# Interface mutations in a minibinder against a bacterial protein-tyrosine-phosphatase

Target, a bacterial protein-tyrosine-phosphatase: MFNRILLVCVGNICRSPMAAALAASRWSSLQPSLVVESAGVSALVGSPADPLAQELMLERGIDISDHRARQLTAQMAHDFELILVMEGGHQRAVESLAPSARGRVFPLGKWGRFDVPDPYRRPREAFVEALELIERGLVDVEKRMGLAR

Starting design, an 88-residue minibinder: SSELRRDLVRRFEEVFERLVREGRLDEEQQRVMRAMIRRVRALSPIEVRAVSRFSEAEMMLAFFFIDSAEEFLRFVRLAVADLEAEEQ

Predicted structure:
């Protein structure tokens, strides 16, 4: 059973910090050994999550104020067994960085046939939409992995 | 060789049986996995070498997330291309 899941977006301040926090919250009771982290393909290294991302997660009872953006590396792509990306283009970026990650990288919206749009520098409504799509994608992954069965 | 292919098929079947025993796959996923394993039995020698490099985790992810045997064969083609590039 694999235990290490990485959520990936571009900057690692909006989408992937919310996705990782929500996944950890949903899956920790189902698989206590599960490690869920996030990174960016062109990260704003050292930056906290976007204030709107923090606000939305806090409204769900999840504190991500300790998050600091970090750059995706080939070593990280190797060390995580499953890599979930926000958009199809992110899949290609990860596989180009680390060809050995092929077969382990999937778009979060694969089964619902959607991408999670980048809400960076957009109004709160864009972050709400992104979070709703993230949650939909996480439910799909949960079903595909048989976590709730 | 035929021994390498037989071992690869056995590895795929073992992961499949475990996931079914654990209740981790629905009926559609099981149907896709059976089709996938049929394709593994028919792989060429270079394809067998390339797919033999898959980890158990990569096999499990294929069973969870790949929607068709055709999608699997696309992964096989990419794996062969990677193997050939490394042997350059």
């Amino acid at each position: 059973m694999f235990n290490r899941i990485l959520l990936v977006c571009v900057g690692n301040i909006c989408r992937s910090p919310m996705a990782a926090a929500l996944a950890a919250s949903r899956w920790s009771s189902l698989q206590p050994s599960l490690v869920v982290e996030s990174a960016g393909v062109s990260a704003l290294v050292g930056s906290p999550a976007d204030p709107l991302a923090q606000e939305l997660m806090l409204e769900r009872g999840i504190d991500i104020s300790d998050h600091r953006a970090r750059q995706l590396t080939a070593q990280m792509a190797h060390d995580f067994e499953l890599i979930l990306v926000m958009e199809g283009g992110h899949q290609r970026a990860v596989e180009s960085l680390a060809p050995s990650a092929r077969g382990r990288v999937f778009p979060l919206g694969k089964w619902g046939r959607f991408d999670v749009p980048d809400p960076y520098r957009r109004p709160r409504e864009a972050f709400v939409e992104a979070l709703e799509l993230i949650e939909r994608g996480l439910v799909d992954v949960e079903k595909r992995m048989g976590l709730a069965r | 060789s035929s021994e390498l292919r037989r071992d690869l098929v056995r590895r795929f079947e073992e992961v499949f049986e475990r996931l079914v025993r654990e209740g981790r796959l629905d009926e559609e996923q099981q149907r896709v996995m059976r089709a996938m394993i049929r394709r593994v039995r028919a792989l060429s020698p270079i394809e067998v070498r390339a797919v033999s490099r898959f980890s158990e985790a990569e096999m499990m992810l294929a069973f969870f997330f790949i929607d068709s045997a055709e999608e699997f064969l696309r992964f096989v083609r990419l794996a062969v291309a990677d193997l050939e590039a490394e042997e350059q």

The site comprised a hydrophobic patch on the target (Phe2, Leu82, Phe106, Trp111, Val141 and Met145) bordered by the basic residues Arg102, Arg104, Lys110 and Arg144. In the starting design, binder helix 4 covered the patch, while acidic binder residues formed salt bridges with the border. All structures and changes in binding were computed, not measured. Each mutant was made from and compared with the current lead, initially the starting design.

## Helices 4 and 5 and their connecting loop

Compared with the starting design, the binder carrying E58T showed essentially no change in predicted affinity. Glu58, in helix 4, had lain against target Arg104 and formed a salt bridge with it, whereas threonine only grazed Gly103 and Arg104. The salt bridge therefore appeared to offer little net benefit. The mutation was not kept.

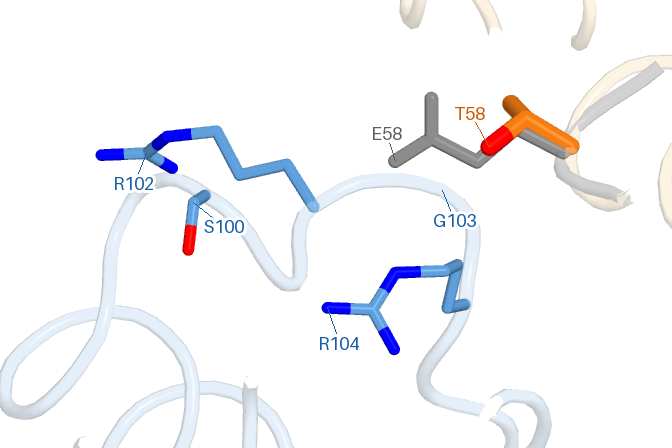
E58T beside target Ser100, Arg102, Gly103 and Arg104, with the old side chain in gray, the new one in orange and target residues in blue. Dashes in these pictures mark polar contacts in a single prediction; the discussion ignores those that don't recur across predictions.

I66V produced about the same predicted binding and was set aside. Ile66, in the loop after helix 4, had made marginal contact with target Arg144. Valine formed a hydrogen bond to that residue through its backbone, with no evident advantage.

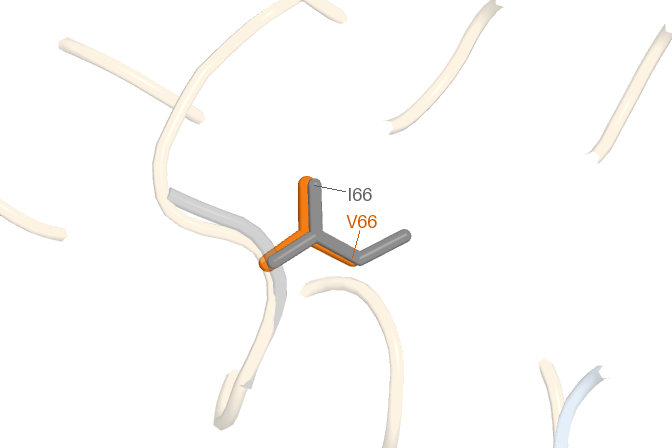
I66V, with no target residue near enough to be drawn.

With F75L, predicted binding improved. Phe75, in helix 5, had rested on target Gly103, and leucine reached both Gly103 and Arg102. The smaller, more flexible side chain may have fitted this target loop better than a rigid ring. This mutant became the current lead.

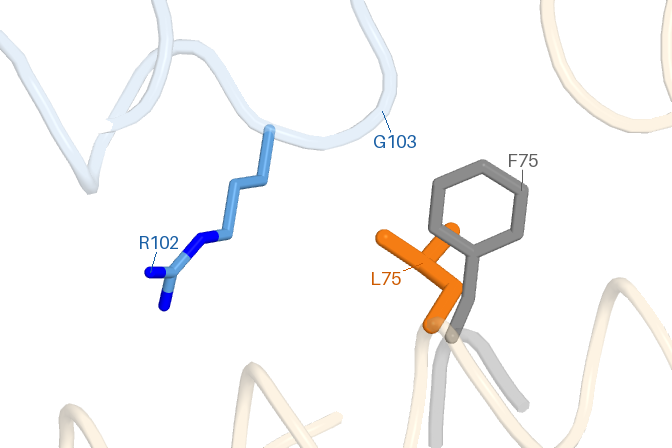
F75L beside target Arg102 and Gly103.

## The hydrophobic patch and its surroundings

The L25V mutant was predicted to be far less able to bind the target and was discarded. Neither side chain at this loop position touched the target consistently, yet contacts disappeared elsewhere: binder Gln29 no longer packed against target Arg144, binder Phe64 left target Phe2, and the backbone of binder Phe65 lost its hydrogen bond to target Trp111. Leu25 may have supported the binder's own fold, holding these residues in position.

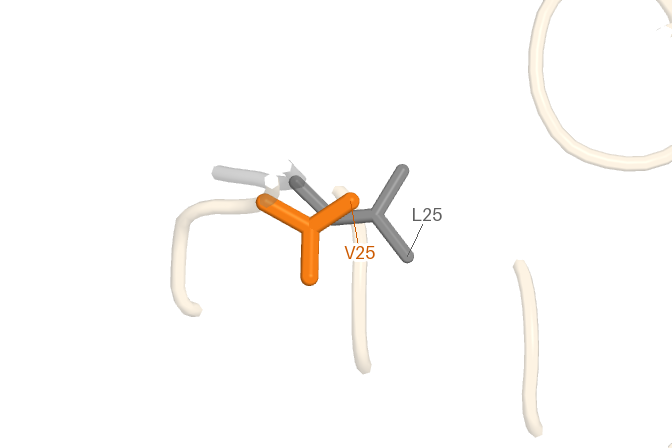
L25V, with no target residue within drawing distance.

Grafting L61N onto the current lead left its modelled grip on the target unchanged. Leu61, in helix 4, had contacted target Phe2, Leu82, Arg104 and Phe106. Asparagine retained the two aromatic partners and added a hydrogen bond to the backbone of target Glu81. Binder Ala57 and Met60 gained contacts with target Glu81 and Met1, respectively, while binder Phe64 lost its packing against target Arg144. Gains and losses apparently balanced, and the lead stayed as it was.

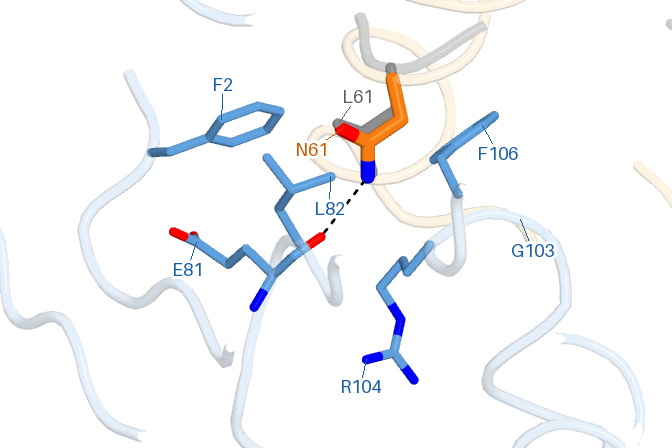
L61N among target Phe2, Glu81, Leu82, Arg104 and Phe106.

Relative to the current lead, the binder carrying Q29Y showed a large loss of predicted affinity and was dropped. Gln29, in helix 2, had packed against target Arg144 and hydrogen-bonded to its backbone. Tyrosine still touched and hydrogen-bonded to Arg144, but no longer to its backbone. Although some peripheral contacts formed, binder Glu58 separated from target Arg104 and binder Leu61 from target Leu82, suggesting that the bulky ring shifted how the binder sat.

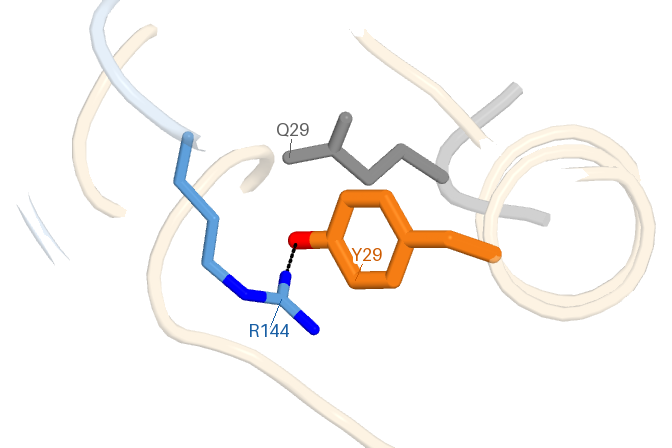
Q29Y beside target Arg144.

E58T, now made in the F75L background, produced tighter predicted binding. Position 58 again gave up its salt bridge with target Arg104, but this time threonine settled against Gly103. Binder Ala57, Met60 and Asp82 gained packing with target Glu81, Met1 and Arg102, respectively, while binder Ile66 lost a backbone hydrogen bond to target Arg144. Leu75 also lay on Gly103 and may have allowed the short threonine to approach it. F75L+E58T became the current lead.

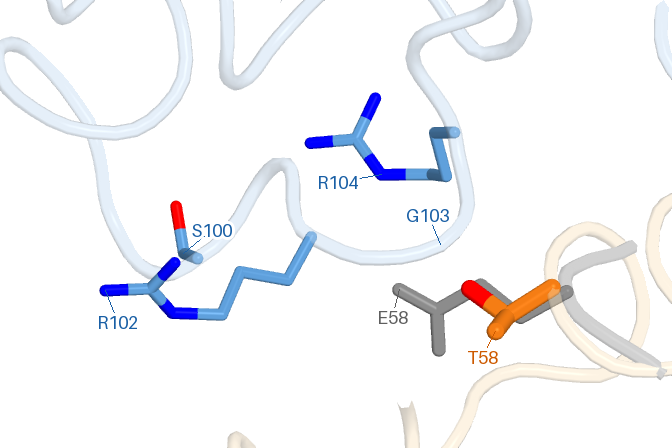
E58T near target Ser100, Arg102, Gly103 and Arg104.

With F65W, computed binding worsened sharply, and the mutant was rejected. Phe65, in helix 4, had nestled among target Leu82, Phe106, Trp111, Val141, Arg144 and Met145. Tryptophan reached target Leu84 but lost Arg144 and Met145. Also lost were the hydrogen bond from binder Gln29 to target Arg144, the contact of binder Phe64 with target Met145, and the salt bridge from binder Asp67 to target Lys110. The indole was probably too large to fit without displacing its neighbours.

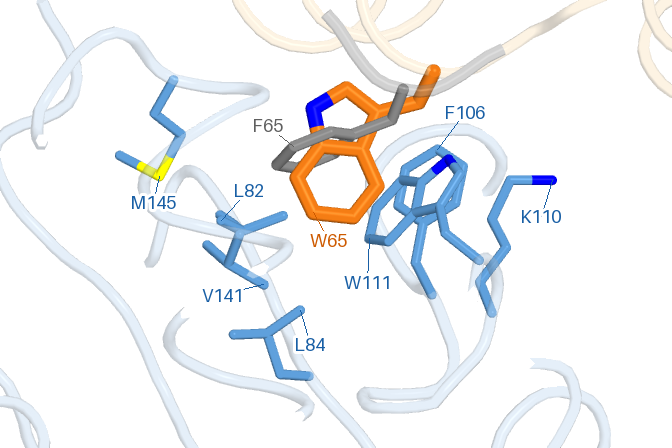
F65W among target Leu82, Leu84, Phe106, Trp111, Val141 and Met145.

## The rim of the patch

The A57M mutant was expected to bind about as well as the current lead and was not retained. Ala57, in helix 4, had touched target Glu81, and methionine extended to Phe2 as well. Binder Ile66 regained its backbone hydrogen bond to target Arg144, but binder Met60 lost target Met1, so the added bulk seemed mainly to redistribute contacts.

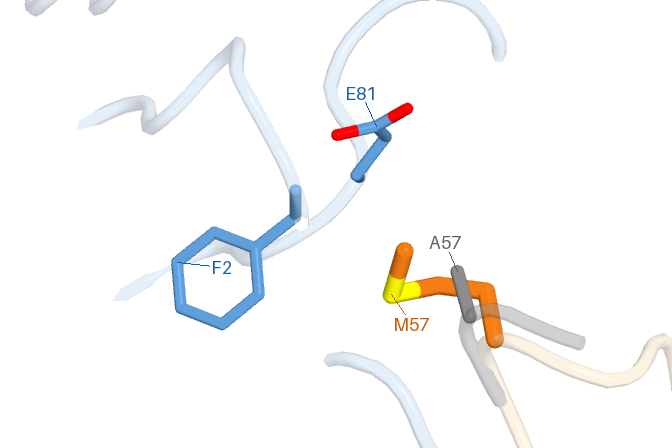
A57M beside target Phe2 and Glu81.

Introducing R24V left the modelled grip much the same. The loop residue Arg24 had hydrogen-bonded to the backbone of target Met145, whereas valine leaned on target Met1. A polar and a nonpolar contact appeared interchangeable at this edge, and arginine was kept.

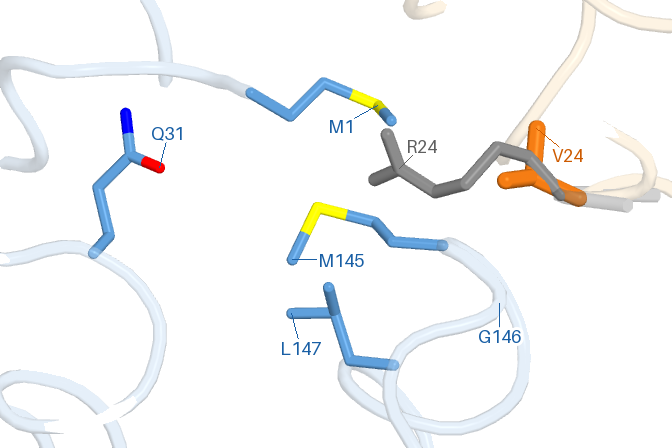
R24V near target Met1, Gln31, Met145, Gly146 and Leu147.

Against the current lead, the binder carrying D67Q showed no appreciable change in predicted affinity. Asp67, in the loop before helix 5, had formed salt bridges with target Lys110 and Arg144. Glutamine instead hydrogen-bonded to Lys110 and lay against Trp111, which may have compensated for the missing charge. The mutation was not carried forward.

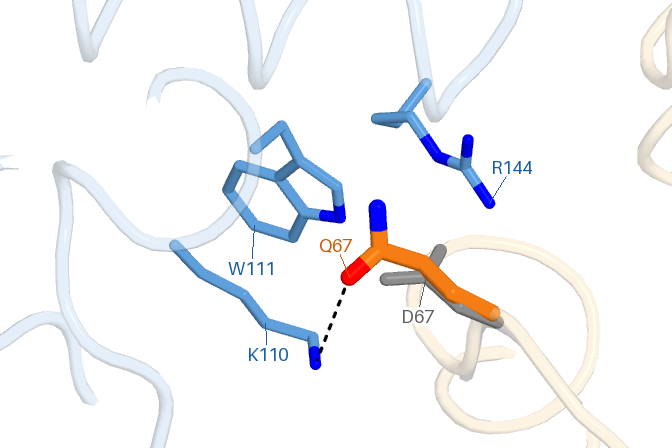
D67Q beside target Lys110, Trp111 and Arg144.

## Helix 4 and the preceding loop

L61N, made in the F75L+E58T background, produced tighter predicted binding. As before, asparagine exchanged leucine's contact with target Leu82 for a hydrogen bond to the Glu81 backbone. Here, however, it retained Arg104 along with Phe2 and Phe106, and binder Ile66 gained contact with target Phe106. The two backgrounds differed only at position 58, so Thr58 may have left Arg104 freer to pack against the asparagine. F75L+E58T+L61N became the current lead.

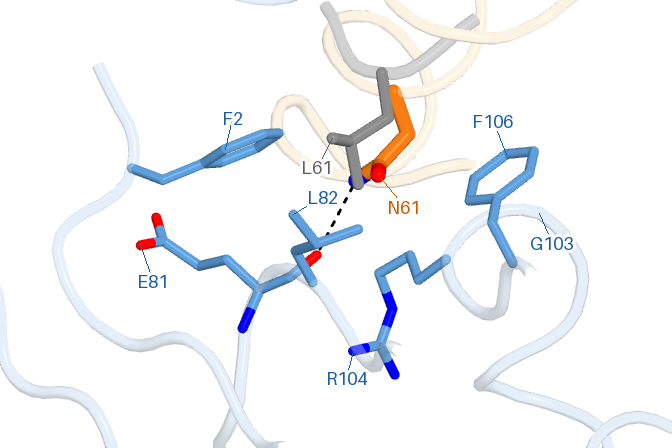
L61N with target Phe2, Glu81, Leu82, Gly103, Arg104 and Phe106.

With N61F, predicted binding worsened, and asparagine was retained. Phenylalanine touched target Phe2, Glu81, Leu82, Arg104 and Phe106 but could not supply the hydrogen bond to Glu81. Binder Ala57, Met60 and Ile66 also lost their respective contacts with target Glu81, Met1 and Phe106. The ring may have made its own contacts at the expense of those around it.

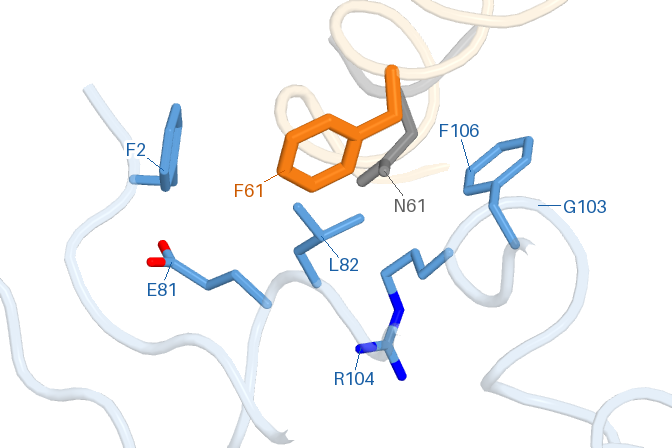
N61F among target Phe2, Glu81, Leu82, Arg104 and Phe106.

The F65L mutant was predicted to be less able to bind and was set aside. Leucine kept target Leu82, Phe106, Trp111 and Arg144, and its backbone hydrogen-bonded to Trp111, but it lost phenylalanine's contacts with Phe2, Val141 and Met145. Binder Asn61 also lost target Arg104. Leucine probably underfilled the pocket that tryptophan had appeared to crowd.

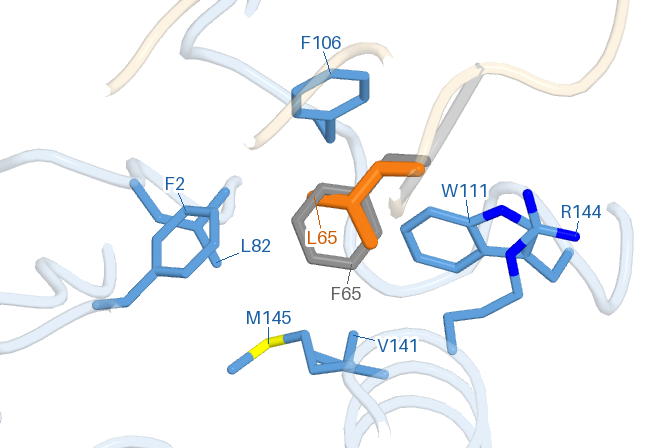
F65L among target Phe2, Leu82, Phe106, Trp111, Val141, Arg144 and Met145.

Grafting T58W onto the current lead loosened its modelled grip. Like threonine, tryptophan rested on target Gly103, and it added a hydrogen bond to the Arg102 backbone. However, packing was lost between binder Ile66 and target Phe106, and between binder Asp82 and target Arg102. Accommodating the large ring seemed to cost more than the new bond returned, and Thr58 was kept.

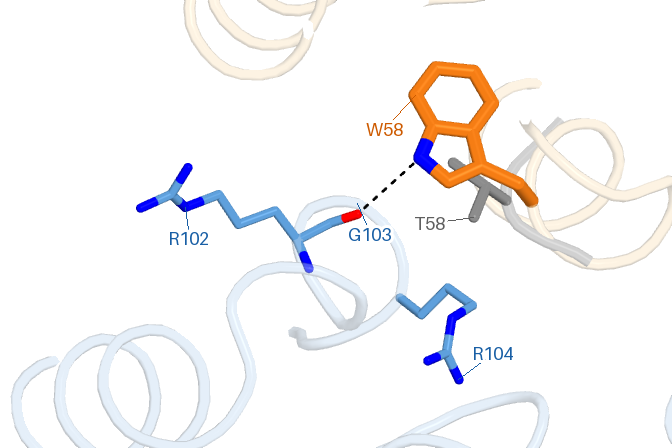
T58W beside target Arg102, Gly103 and Arg104.

F65E produced far weaker predicted binding and was rejected. Phenylalanine had spanned the hydrophobic pocket, whereas the glutamate mutant could not be placed reliably on the target, so no new contacts could be assigned. The likely cause was the loss of the ring combined with the cost of burying a charge among nonpolar side chains.

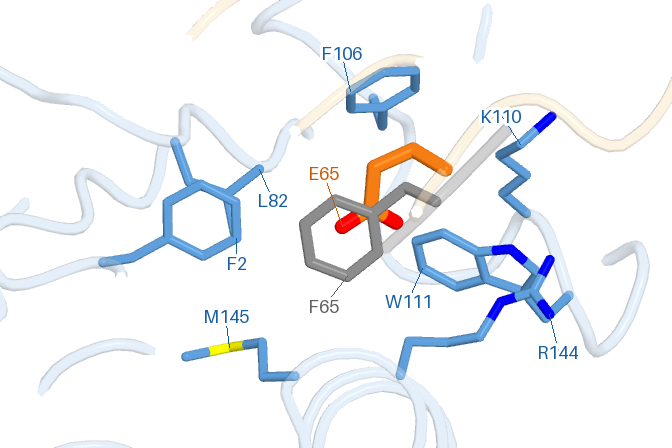
F65E with target Phe2, Leu82, Phe106, Lys110, Trp111, Arg144 and Met145.

With S55T, predicted binding held steady. Ser55, in the loop before helix 4, had only brushed target Arg104, and threonine made no persistent contact. The position appeared to contribute little, and serine was retained.

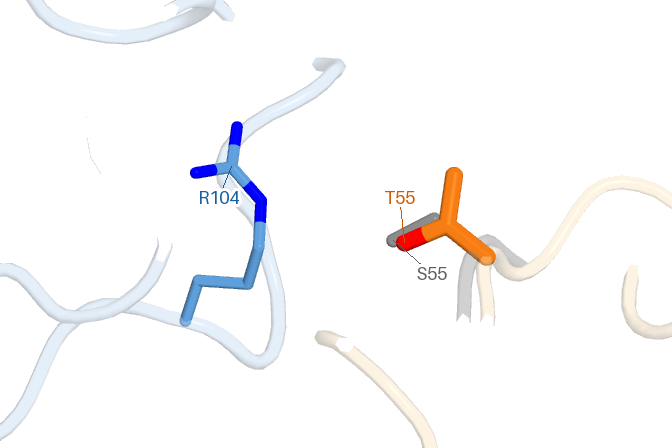
S55T near target Arg104.

## The whole interface

The best design was F75L+E58T+L61N. It was predicted to bind far better than the starting design, and its interface was modelled with confidence.

Final sequence: SSELRRDLVRRFEEVFERLVREGRLDEEQQRVMRAMIRRVRALSPIEVRAVSRFSEATMMNAFFFIDSAEEFLRLVRLAVADLEAEEQ

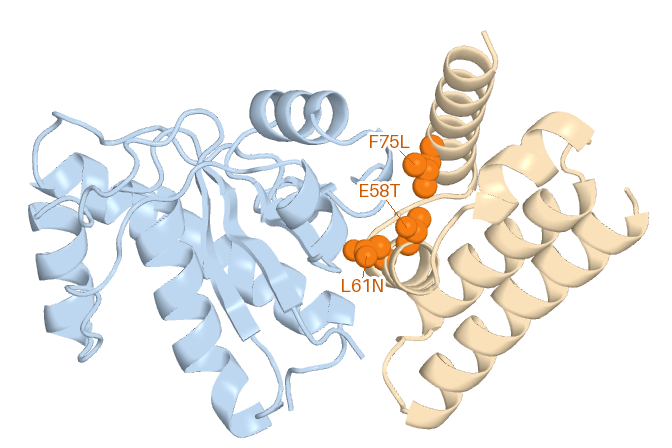
The final complex, with the target in pale blue, the binder in pale orange and side chains that differ from the start as orange spheres.

The predictions favored an interface anchored by binder Phe65 in the target's hydrophobic pocket, where larger, smaller and charged replacements all did worse. Binder Met60 and Phe64 covered the adjoining patch but were not varied. At binder position 29, glutamine bonded to the target Arg144 backbone was strongly preferred to tyrosine. At position 25, leucine was strongly preferred to valine despite making no steady contact with the target.

Along the target loop from Arg102 to Arg104, the predictions favored modestly sized binder side chains: leucine at 75, threonine at 58 and asparagine at 61, the last hydrogen-bonded to the backbone of target Glu81. These preferences depended on context, since Thr58 helped only once Leu75 was present, and Asn61 only once Thr58 had been added. Bulky aromatic residues were disfavored at all three positions, even when they added local contacts. Binder positions 24, 55, 57, 66 and 67 each tolerated the one substitution tried, and despite the target's basic border, predicted binding did not require the salt bridges from position 58 or 67.